Target, major tail protein: MAQLSWGKPTIEFGKCVNGATPSEWTKLGCDPVESSTKLTPTKGEKKEAKVEGGENEAVKYARNTYAFEFEIRAAKGREKPIKDSDGVVEGEYAFRLTPEDETCEGILIERSVVSVEESYDTAEGKKWKYTVDVLKPATGDQVKPYTPATPAE

Starting nanobody (numbered sequentially, like the target): QVQLQESGGGLVQAGGSLRLSCAASGNIFSIIRMGWYRQAPGKERELVASISGNGHTNYADSVKGRFTISRDNAKNTVYLQMNSLKPEDTAVYYCAAIVILSRDPPTGYATPKKYWGQGTQVTVSS

This is the structural model for those sequences.
């Protein structure tokens, strides 16, 4: 299997409104740290119906879950691209990612909870690691294919 | 509200092991992510490890291969197994959790909140 590469992807985001993806998207204002942009599936676990308050109704394997993440170097004069309070971003956010090669399929995350963590390295400085914990939307998949609109010309 | 109860800290010689536990209780609709941060004297608090409600883990580079975070969903508890401890691991270790409370509206308006434990001292002597 050929190894897929996003290259230098474009990351866009917006706050969800009434459970829907935003009509206007904000581009991430700086490039992520090289090789830091990842979509990581986690294999579903065996479940005994704890989601609805603990009554045992059936045993099933859960669907896979996803985490999307990227890092940004904190540099003098650079602002965090997404406002947080103590590392927690208020509300739900949607994300879409366009690979550098626009013929490759991107991804769309319609619902997520975003958090940010700071790390320090005296040699490499401060970084902001954004973790996008993907939620299941009302309908459809947690992660969907995304194709940017074709320019009018 | 939400309370985080930490245990398992203490004094250990370099090369030794400790296991930290943190149990979350209170009005919790769901736990988005729980984890451990640490703060050494004169330094800023840093992430050590975190794990999502569905098992996705993050580790600080300085602890990869030595520390393992795990969780028990039924008990809303996370564990940090710390092996091959070094003097530079000496710090106060804080549990933190990002949760959605029982009374938050769940549909499209999640209001996640972050809670902190009181901290537990880990001291690694040479």
């Amino acid at each position: 299997m050929a190894q897929l590469s996003w290259g230098k992807p474009t990351i866009e985001f917006g706050k969800c409104v009434n459970g829907a993806t935003p009509s206007e998207w904000t581009k991430l204002g700086c490039d992520p740290v090289e090789s830091s942009t990842k979509l990581t599936p986690t294999k579903g676990e065996k479940k005994e119906a704890k989601v609805e308050g603990g009554e045992n109704e059936a045993v099933k394997y859960a669907r896979n879950t996803y985490a999307f993440e990227f890092e940004i170097r904190a540099a003098k004069g650079r602002e965090k691209p997404i406002k947080d309070s103590d590392g927690v971003v208020e509300g739900e956010y949607a994300f879409r990612l366009t690979p550098e090669d626009e013929t490759c399929e991107g991804i769309l995350i319609e619902r997520s909870v975003v958090s940010v963590e700071e790390s320090y390295d005296t040699a490499e400085g401060k970084k902001w690691k954004y973790t996008v914990d993907v939620l299941k939307p009302a309908t459809g998949d947690q992660v969907k294919p995304y194709t940017p609109a074709t320019p009018a010309e | 509200q939400v309370q985080l109860q930490e245990s398992g800290g203490g004094l250990v010689q370099a090369g030794g092991s400790l296991r930290l536990s943190c149990a979350a209780s209170g009005n919790i609709f769901s736990i988005i992510r729980m984890g451990w941060y640490r703060q050494a004297p004169g330094k800023e608090r840093e992430l050590v490890a975190s794990i999502s409600g569905n098992g996705h883990t993050n580790y600080a580079d300085s602890v990869k291969g030595r520390f393992t975070i795990s969780r028990d969903n039924a008990k809303n508890t996370v564990y940090l197994q710390m092996n091959s401890l070094k003097p530079e691991d000496t710090a106060v270790y804080y549990c933190a959790a990002i949760v959605i409370l029982s009374r938050d509206p769940p549909t499209g308006y999640a209001t996640p909140k972050k809670y902190w434990g009181q901290g537990t001292q880990v001291t690694v002597s040479s």

All structures, and every judgement of whether binding rises or falls, are computed rather than measured.

## Candidate 1

Q: On a budget limited to predicted gains, does Y109S with A110F qualify?

A: No; predicted binding falls sharply. In the binder's CDR3, Tyr109 grazes target Glu92, while Ala110 packs against it and hydrogen-bonds to it through the backbone. The variant has no reliable pose; phenylalanine may be too bulky here.

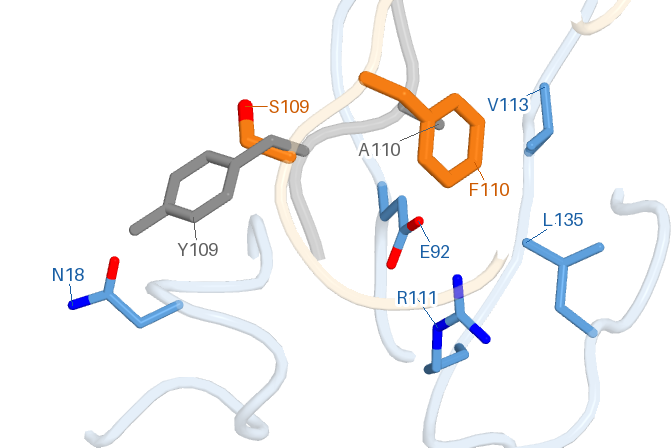
A110F and Y109S near target Glu92 and Arg111, with old side chains gray, new ones orange and target residues blue. Only one of the repeated predictions is pictured each time, with dashes for its possible hydrogen bonds; the description keeps to bonds found in a majority of the models.

## Candidate 2

Q: Are G55L, N58K and P112Y predicted to help or hurt?

A: They hurt badly, leaving the placement uncertain. The parent's Gly55 has no steady contact, but Asn58 (CDR2) hydrogen-bonds to target Lys129, and Pro112 (CDR3) rests on target Val88 and Val113. Repulsion between lysines or crowding by tyrosine could contribute.

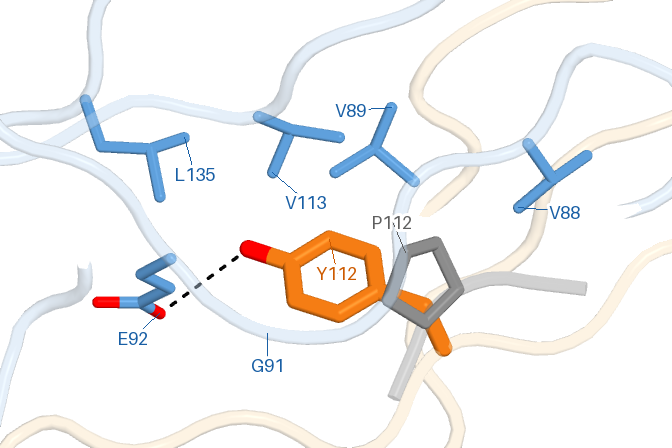
P112Y beside target Val88, Gly91 and Val113.

## Candidate 3

Q: How do N58H, G108Q and K114R affect the modelled bound state?

A: It is greatly destabilised, with no dependable pose. All three enlarge interface residues: Asn58 at target Lys129, Gly108 skimming target Gly19, Glu92 and Arg111, and CDR3's Lys114 against target Asp86 and Val88. Space may be limited.

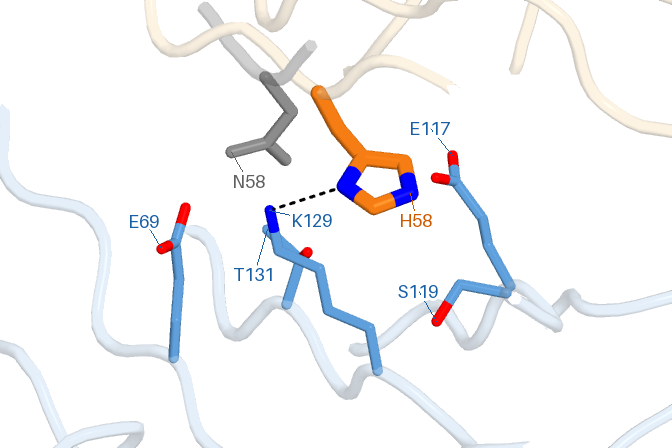
N58H near target Lys129 and Thr131.

## Candidate 4

Q: Is the N58Q, Y109F variant predicted to bind worse than the parent sequence?

A: Yes, worse, and its pose is unresolved. Glutamine lengthens the amide that meets target Lys129; phenylalanine removes a hydroxyl near target Glu92. Even conservative mutations may upset polar geometry.

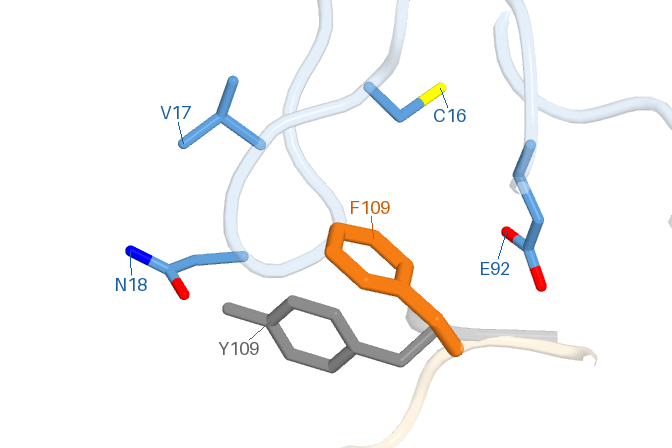
Y109F near target Asn18 and Glu92.

## Candidate 5

Q: Do S50R, N54R and G108R make a weaker or stronger predicted partner?

A: Much weaker, it appears. In CDR2, Ser50 brushes target Glu117 and Asn54 lies against target Thr65; Gly108 is near target Arg111. No convincing pose emerges with the arginines, perhaps because of their bulk and charge.

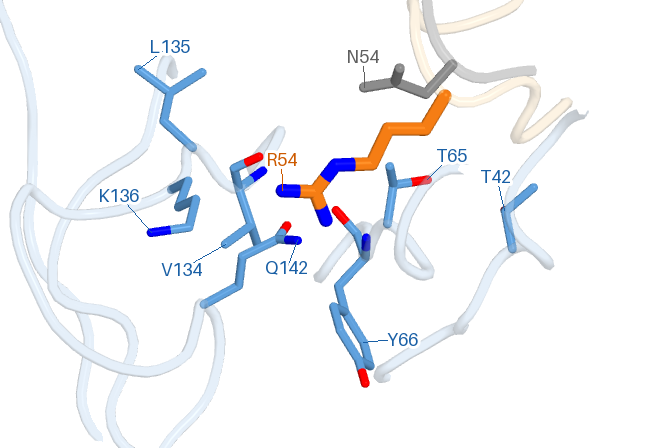
N54R, overlaid on the parent's pose, near target Thr42, Thr65 and Tyr66.

## Candidate 6

Q: Would swapping in R33K and K114R improve predicted binding?

A: No, it is a major setback, without a trustworthy pose. Arg33 (CDR1) forms a salt bridge with target Asp133, and Lys114 hydrogen-bonds to the backbone of target Asp86. Both mutations preserve charge, suggesting that reach and shape matter too.

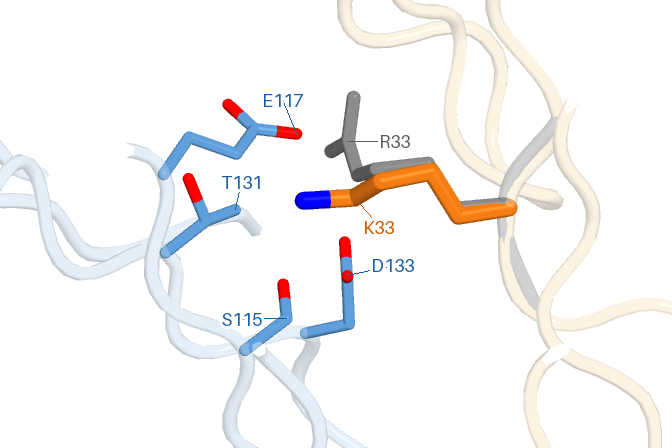
R33K, overlaid on the parent's pose, near target Thr131 and Asp133.

## Candidate 7

Q: If only predicted improvements are affordable, does N54P with A110L qualify?

A: It qualifies; predicted binding rises, and this becomes the parent sequence. Pro54 still packs on target Thr65, and Leu110 keeps alanine's packing and backbone hydrogen bond with target Glu92. Binder Lys114 gains a salt bridge to target Glu117. Proline may stiffen CDR2, but neither mutation can be credited alone.

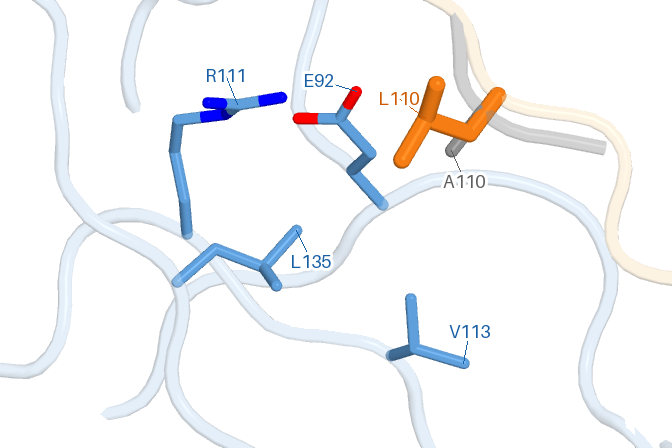
A110L among target Glu92, Arg111, Val113 and Leu135.

## Candidate 8

Q: Should I98V, L101A and L110F help or hurt, according to the predictions?

A: They hurt considerably, and no pose is credible. Within CDR3, valine shortens Ile98, which touches target Val88, while Leu101 has no lasting contact to lose. Phenylalanine again appears at 110 in a losing variant, hinting at a poor fit beside target Glu92.

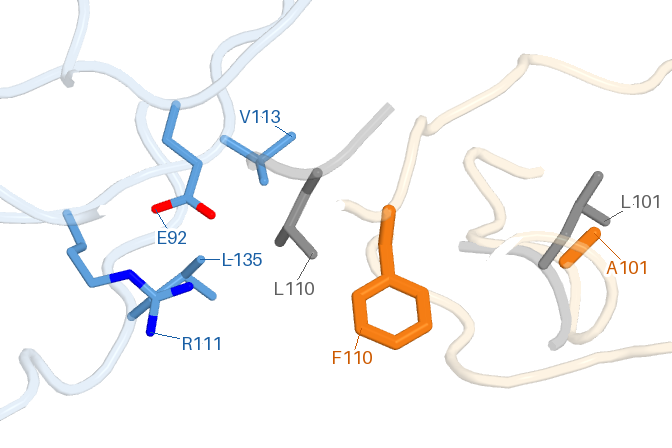
L110F and L101A, overlaid on the parent's pose, with target Glu92 and Arg111.

## Candidate 9

Q: What is the computed impact of N58D, Y109H and L110A on the bound state?

A: It is stabilised, giving a new parent sequence. Asp58 trades asparagine's hydrogen bonds with target Lys129 and Thr131 for a salt bridge to Lys129, a plausible source of the gain. His109 only grazes target Glu92, and Ala110 retains leucine's contacts. Binder Pro112 now also meets target Gly91, though Lys114 loses its hydrogen bond to target Asp86.

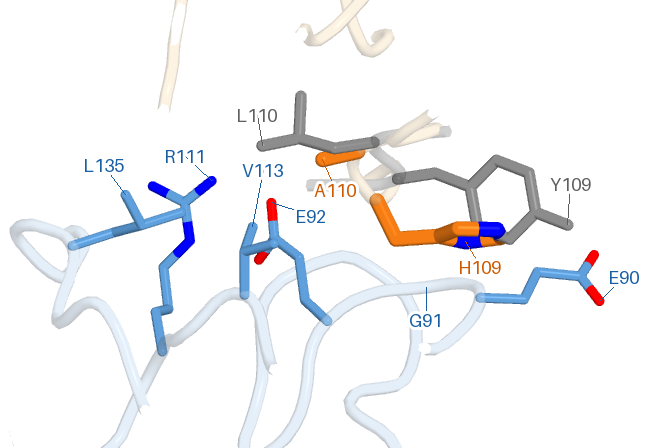
L110A and Y109H near target Glu90, Gly91 and Glu92.

## Candidate 10

Q: Is predicted binding worse with T107G, H109R and P112L?

A: Yes, far worse, and the pose shifts. Gly107 loses threonine's backbone hydrogen bond with target Gly19. Arg109 packs on target Glu92, but Leu112 keeps the target valines without reaching Gly91. Elsewhere, binder Arg33 exchanges its salt bridge with target Asp133 for a hydrogen bond to Thr131, and binder Asp58 approaches the like-charged target Glu117.

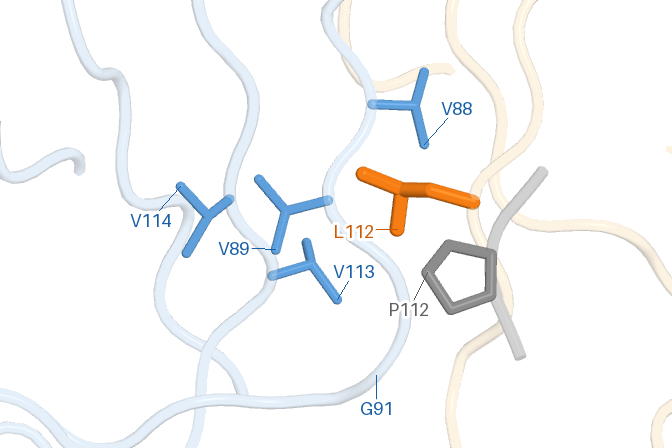
P112L beside target Val88, Gly91 and Val113.

## Candidate 11

Q: Is the I98E, T107K, P112T variant a weaker or stronger partner in the model?

A: Far weaker, apparently, with no settled placement. Ile98 and Pro112 both cover target Val88, a greasy surface likely ill suited to charged or polar replacements. Lysine also replaces Thr107, whose backbone bonds to target Gly19.

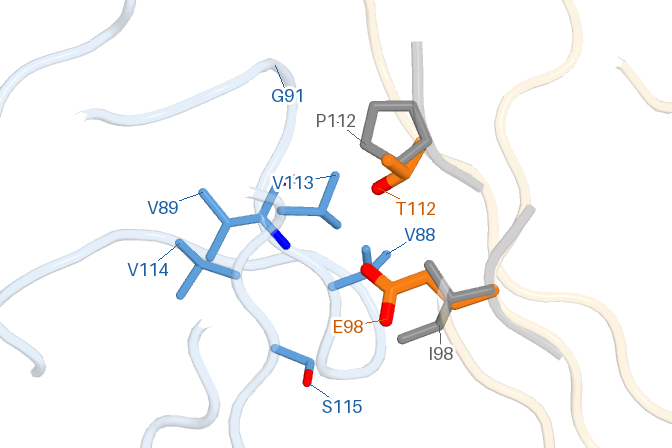
P112T and I98E, overlaid on the parent's pose, near target Val88 and Val113.

## Candidate 12

Q: Would adopting H56N, D104Y and T107S improve on the parent sequence's predicted binding?

A: No, it is a large step back, and the pose is undetermined. His56 (CDR2) nestles against target Pro41, Thr42, Tyr66 and Ala67, hydrogen-bonding to Thr42, Thr65 and nearby backbone. Asparagine probably cannot match that ring. Asp104 lacks steady contacts, and serine removes Thr107's methyl group.

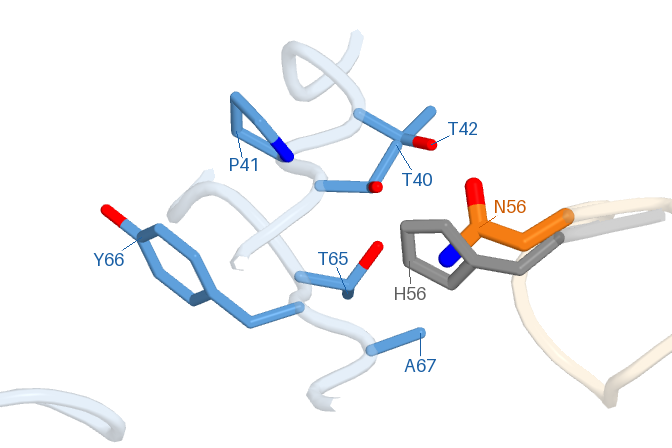
H56N, overlaid on the parent's pose, among target Thr42, Thr65 and Tyr66.

## Candidate 13

Q: With room only for predicted gains, does I98P with T107N make the cut?

A: It doesn't; predicted binding drops steeply, and no firm pose results. Proline could distort the base of CDR3, where Ile98 meets target Val88, and asparagine might disturb Thr107's backbone pairing with target Gly19.

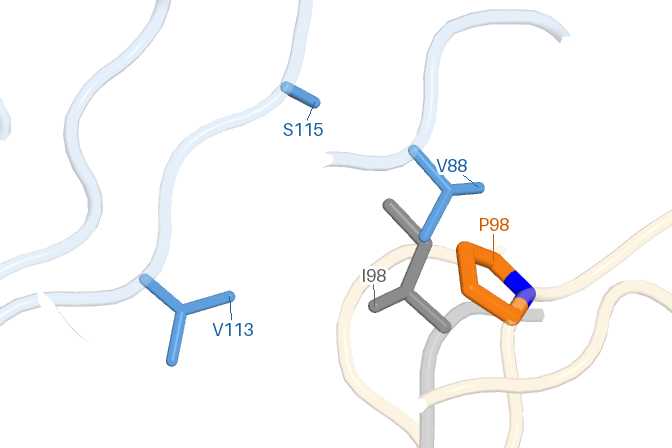
I98P near target Val88, Val113 and Ser115.

## Candidate 14

Q: Do P106V, H109M and A110L help or hurt predicted binding?

A: They help, and the variant becomes the parent sequence. Where histidine merely skimmed target Glu92, flexible Met109 packs against it and the target loop from Cys16 to Gly19, probably contributing to the gain. Leu110 keeps alanine's contacts, and Val106, like proline, makes no steady ones. Binder Gly108 gains a backbone hydrogen bond to target Arg111, while Lys114 and framework Trp116 engage target Asp86 more fully.

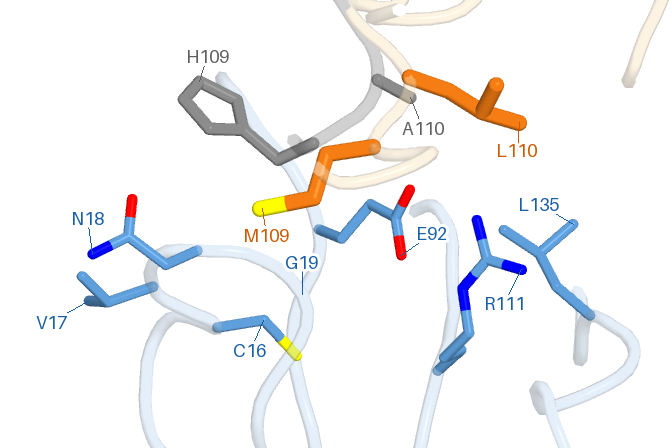
H109M and A110L near target Cys16, Val17, Asn18, Gly19 and Glu92.

## Candidate 15

Q: How would you characterise the modelled effect of P54N, T107Y and L110A?

A: The bound state is strongly destabilised. Asn54 still touches target Thr65, but Tyr107 loosens threonine's packing on target Asn18, and Ala110 lacks the backbone hydrogen bond to target Glu92. Binder His56 and Met109 lose some packing, and binder Arg103 nears the like-charged target Arg111. Asn54 and Ala110 both served in earlier parents, casting suspicion on tyrosine.

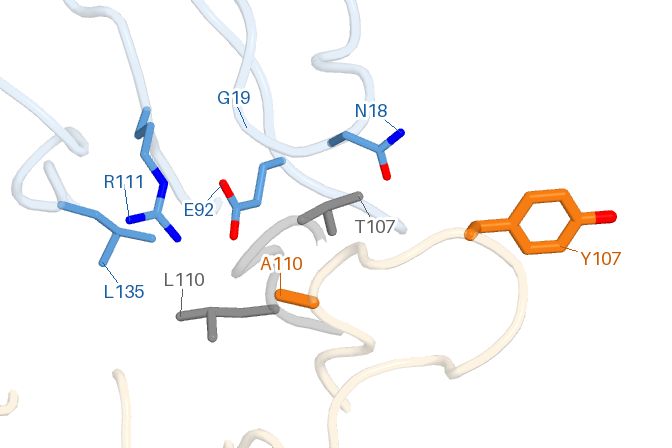
L110A and T107Y near target Asn18, Gly19 and Glu92.

## Candidate 16

Q: Is the D58E, L110P variant expected to bind worse than the parent sequence?

A: Yes, much worse, with no reliable pose. Glutamate keeps Asp58's charge but may overreach target Lys129. Proline has no backbone NH, so it probably cannot reproduce Leu110's hydrogen bond to target Glu92.

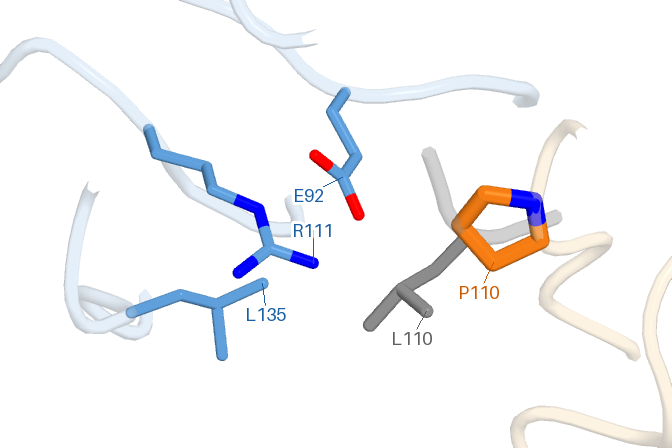
L110P beside target Glu92, Arg111 and Leu135.

## Candidate 17

Q: Do D58N, M109S and P112I yield a weaker or stronger predicted partner?

A: Weaker, it appears. Asn58 swaps the salt bridge for hydrogen bonds to target Lys129 and Thr131. Little Ser109 only brushes target Asn18 and Glu92, and Ile112 keeps target Val113 but loses Val88 and Gly91. Binder His56 also lets go of target Pro41 and Thr42, while bonding to Glu69.

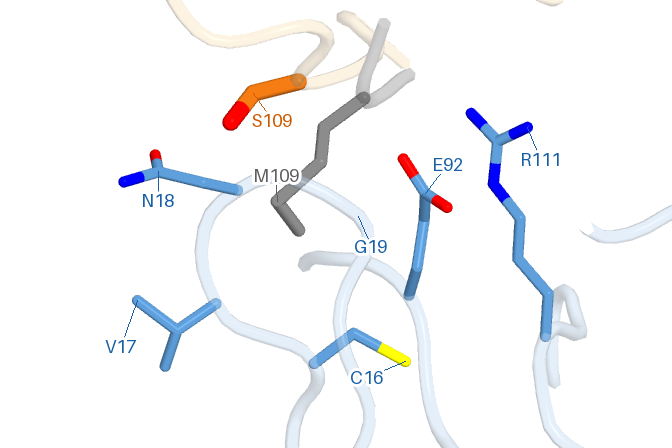
M109S near target Cys16, Asn18 and Glu92.

## What the predictions favor

The best design is candidate 14: QVQLQESGGGLVQAGGSLRLSCAASGNIFSIIRMGWYRQAPGKERELVASISGPGHTDYADSVKGRFTISRDNAKNTVYLQMNSLKPEDTAVYYCAAIVILSRDPVTGMLTPKKYWGQGTQVTVSS

It carries N54P, N58D, P106V, Y109M and A110L, has a confidently modelled interface, and is predicted to bind far better than the starting nanobody.

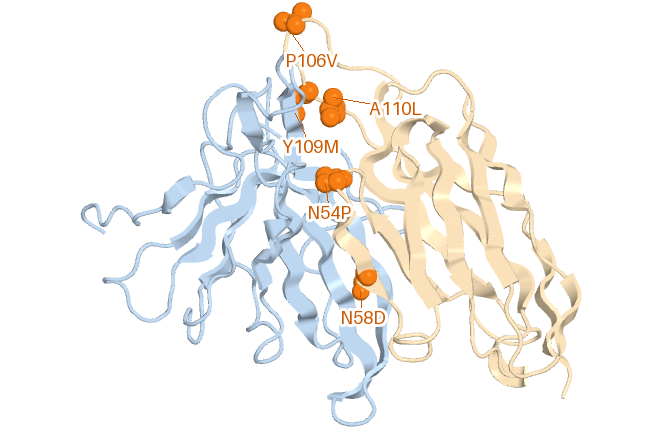
The whole final complex, with the target pale blue, the binder pale orange and side chains that differ from the start as orange spheres.

Mutations always came in groups, so individual preferences are inferences. Along the target's strands, the predictions favor a short acidic residue at binder position 58 for Lys129, arginine at 33 for Asp133, and histidine at 56 between Thr42 and Tyr66, with Pro54 against Thr65. Binder Ile32 covers target Val113, and framework Tyr37 and Leu47 meet target Glu117.

In CDR3, they favor threonine at 107, glycine at 108 and flexible, hydrophobic methionine at 109 along the target's Cys16 to Gly19 loop and Arg111. Leucine or alanine at 110 allows the backbone bond to target Glu92. Nonpolar Ile98 and Pro112 cover target Val88, while Lys114 reaches target Asp86 and Glu117.

They argue against longer or positive side chains at 58, bulk at 108, phenylalanine or proline at 110, and replacing Ile98, Thr107, Pro112 or Lys114.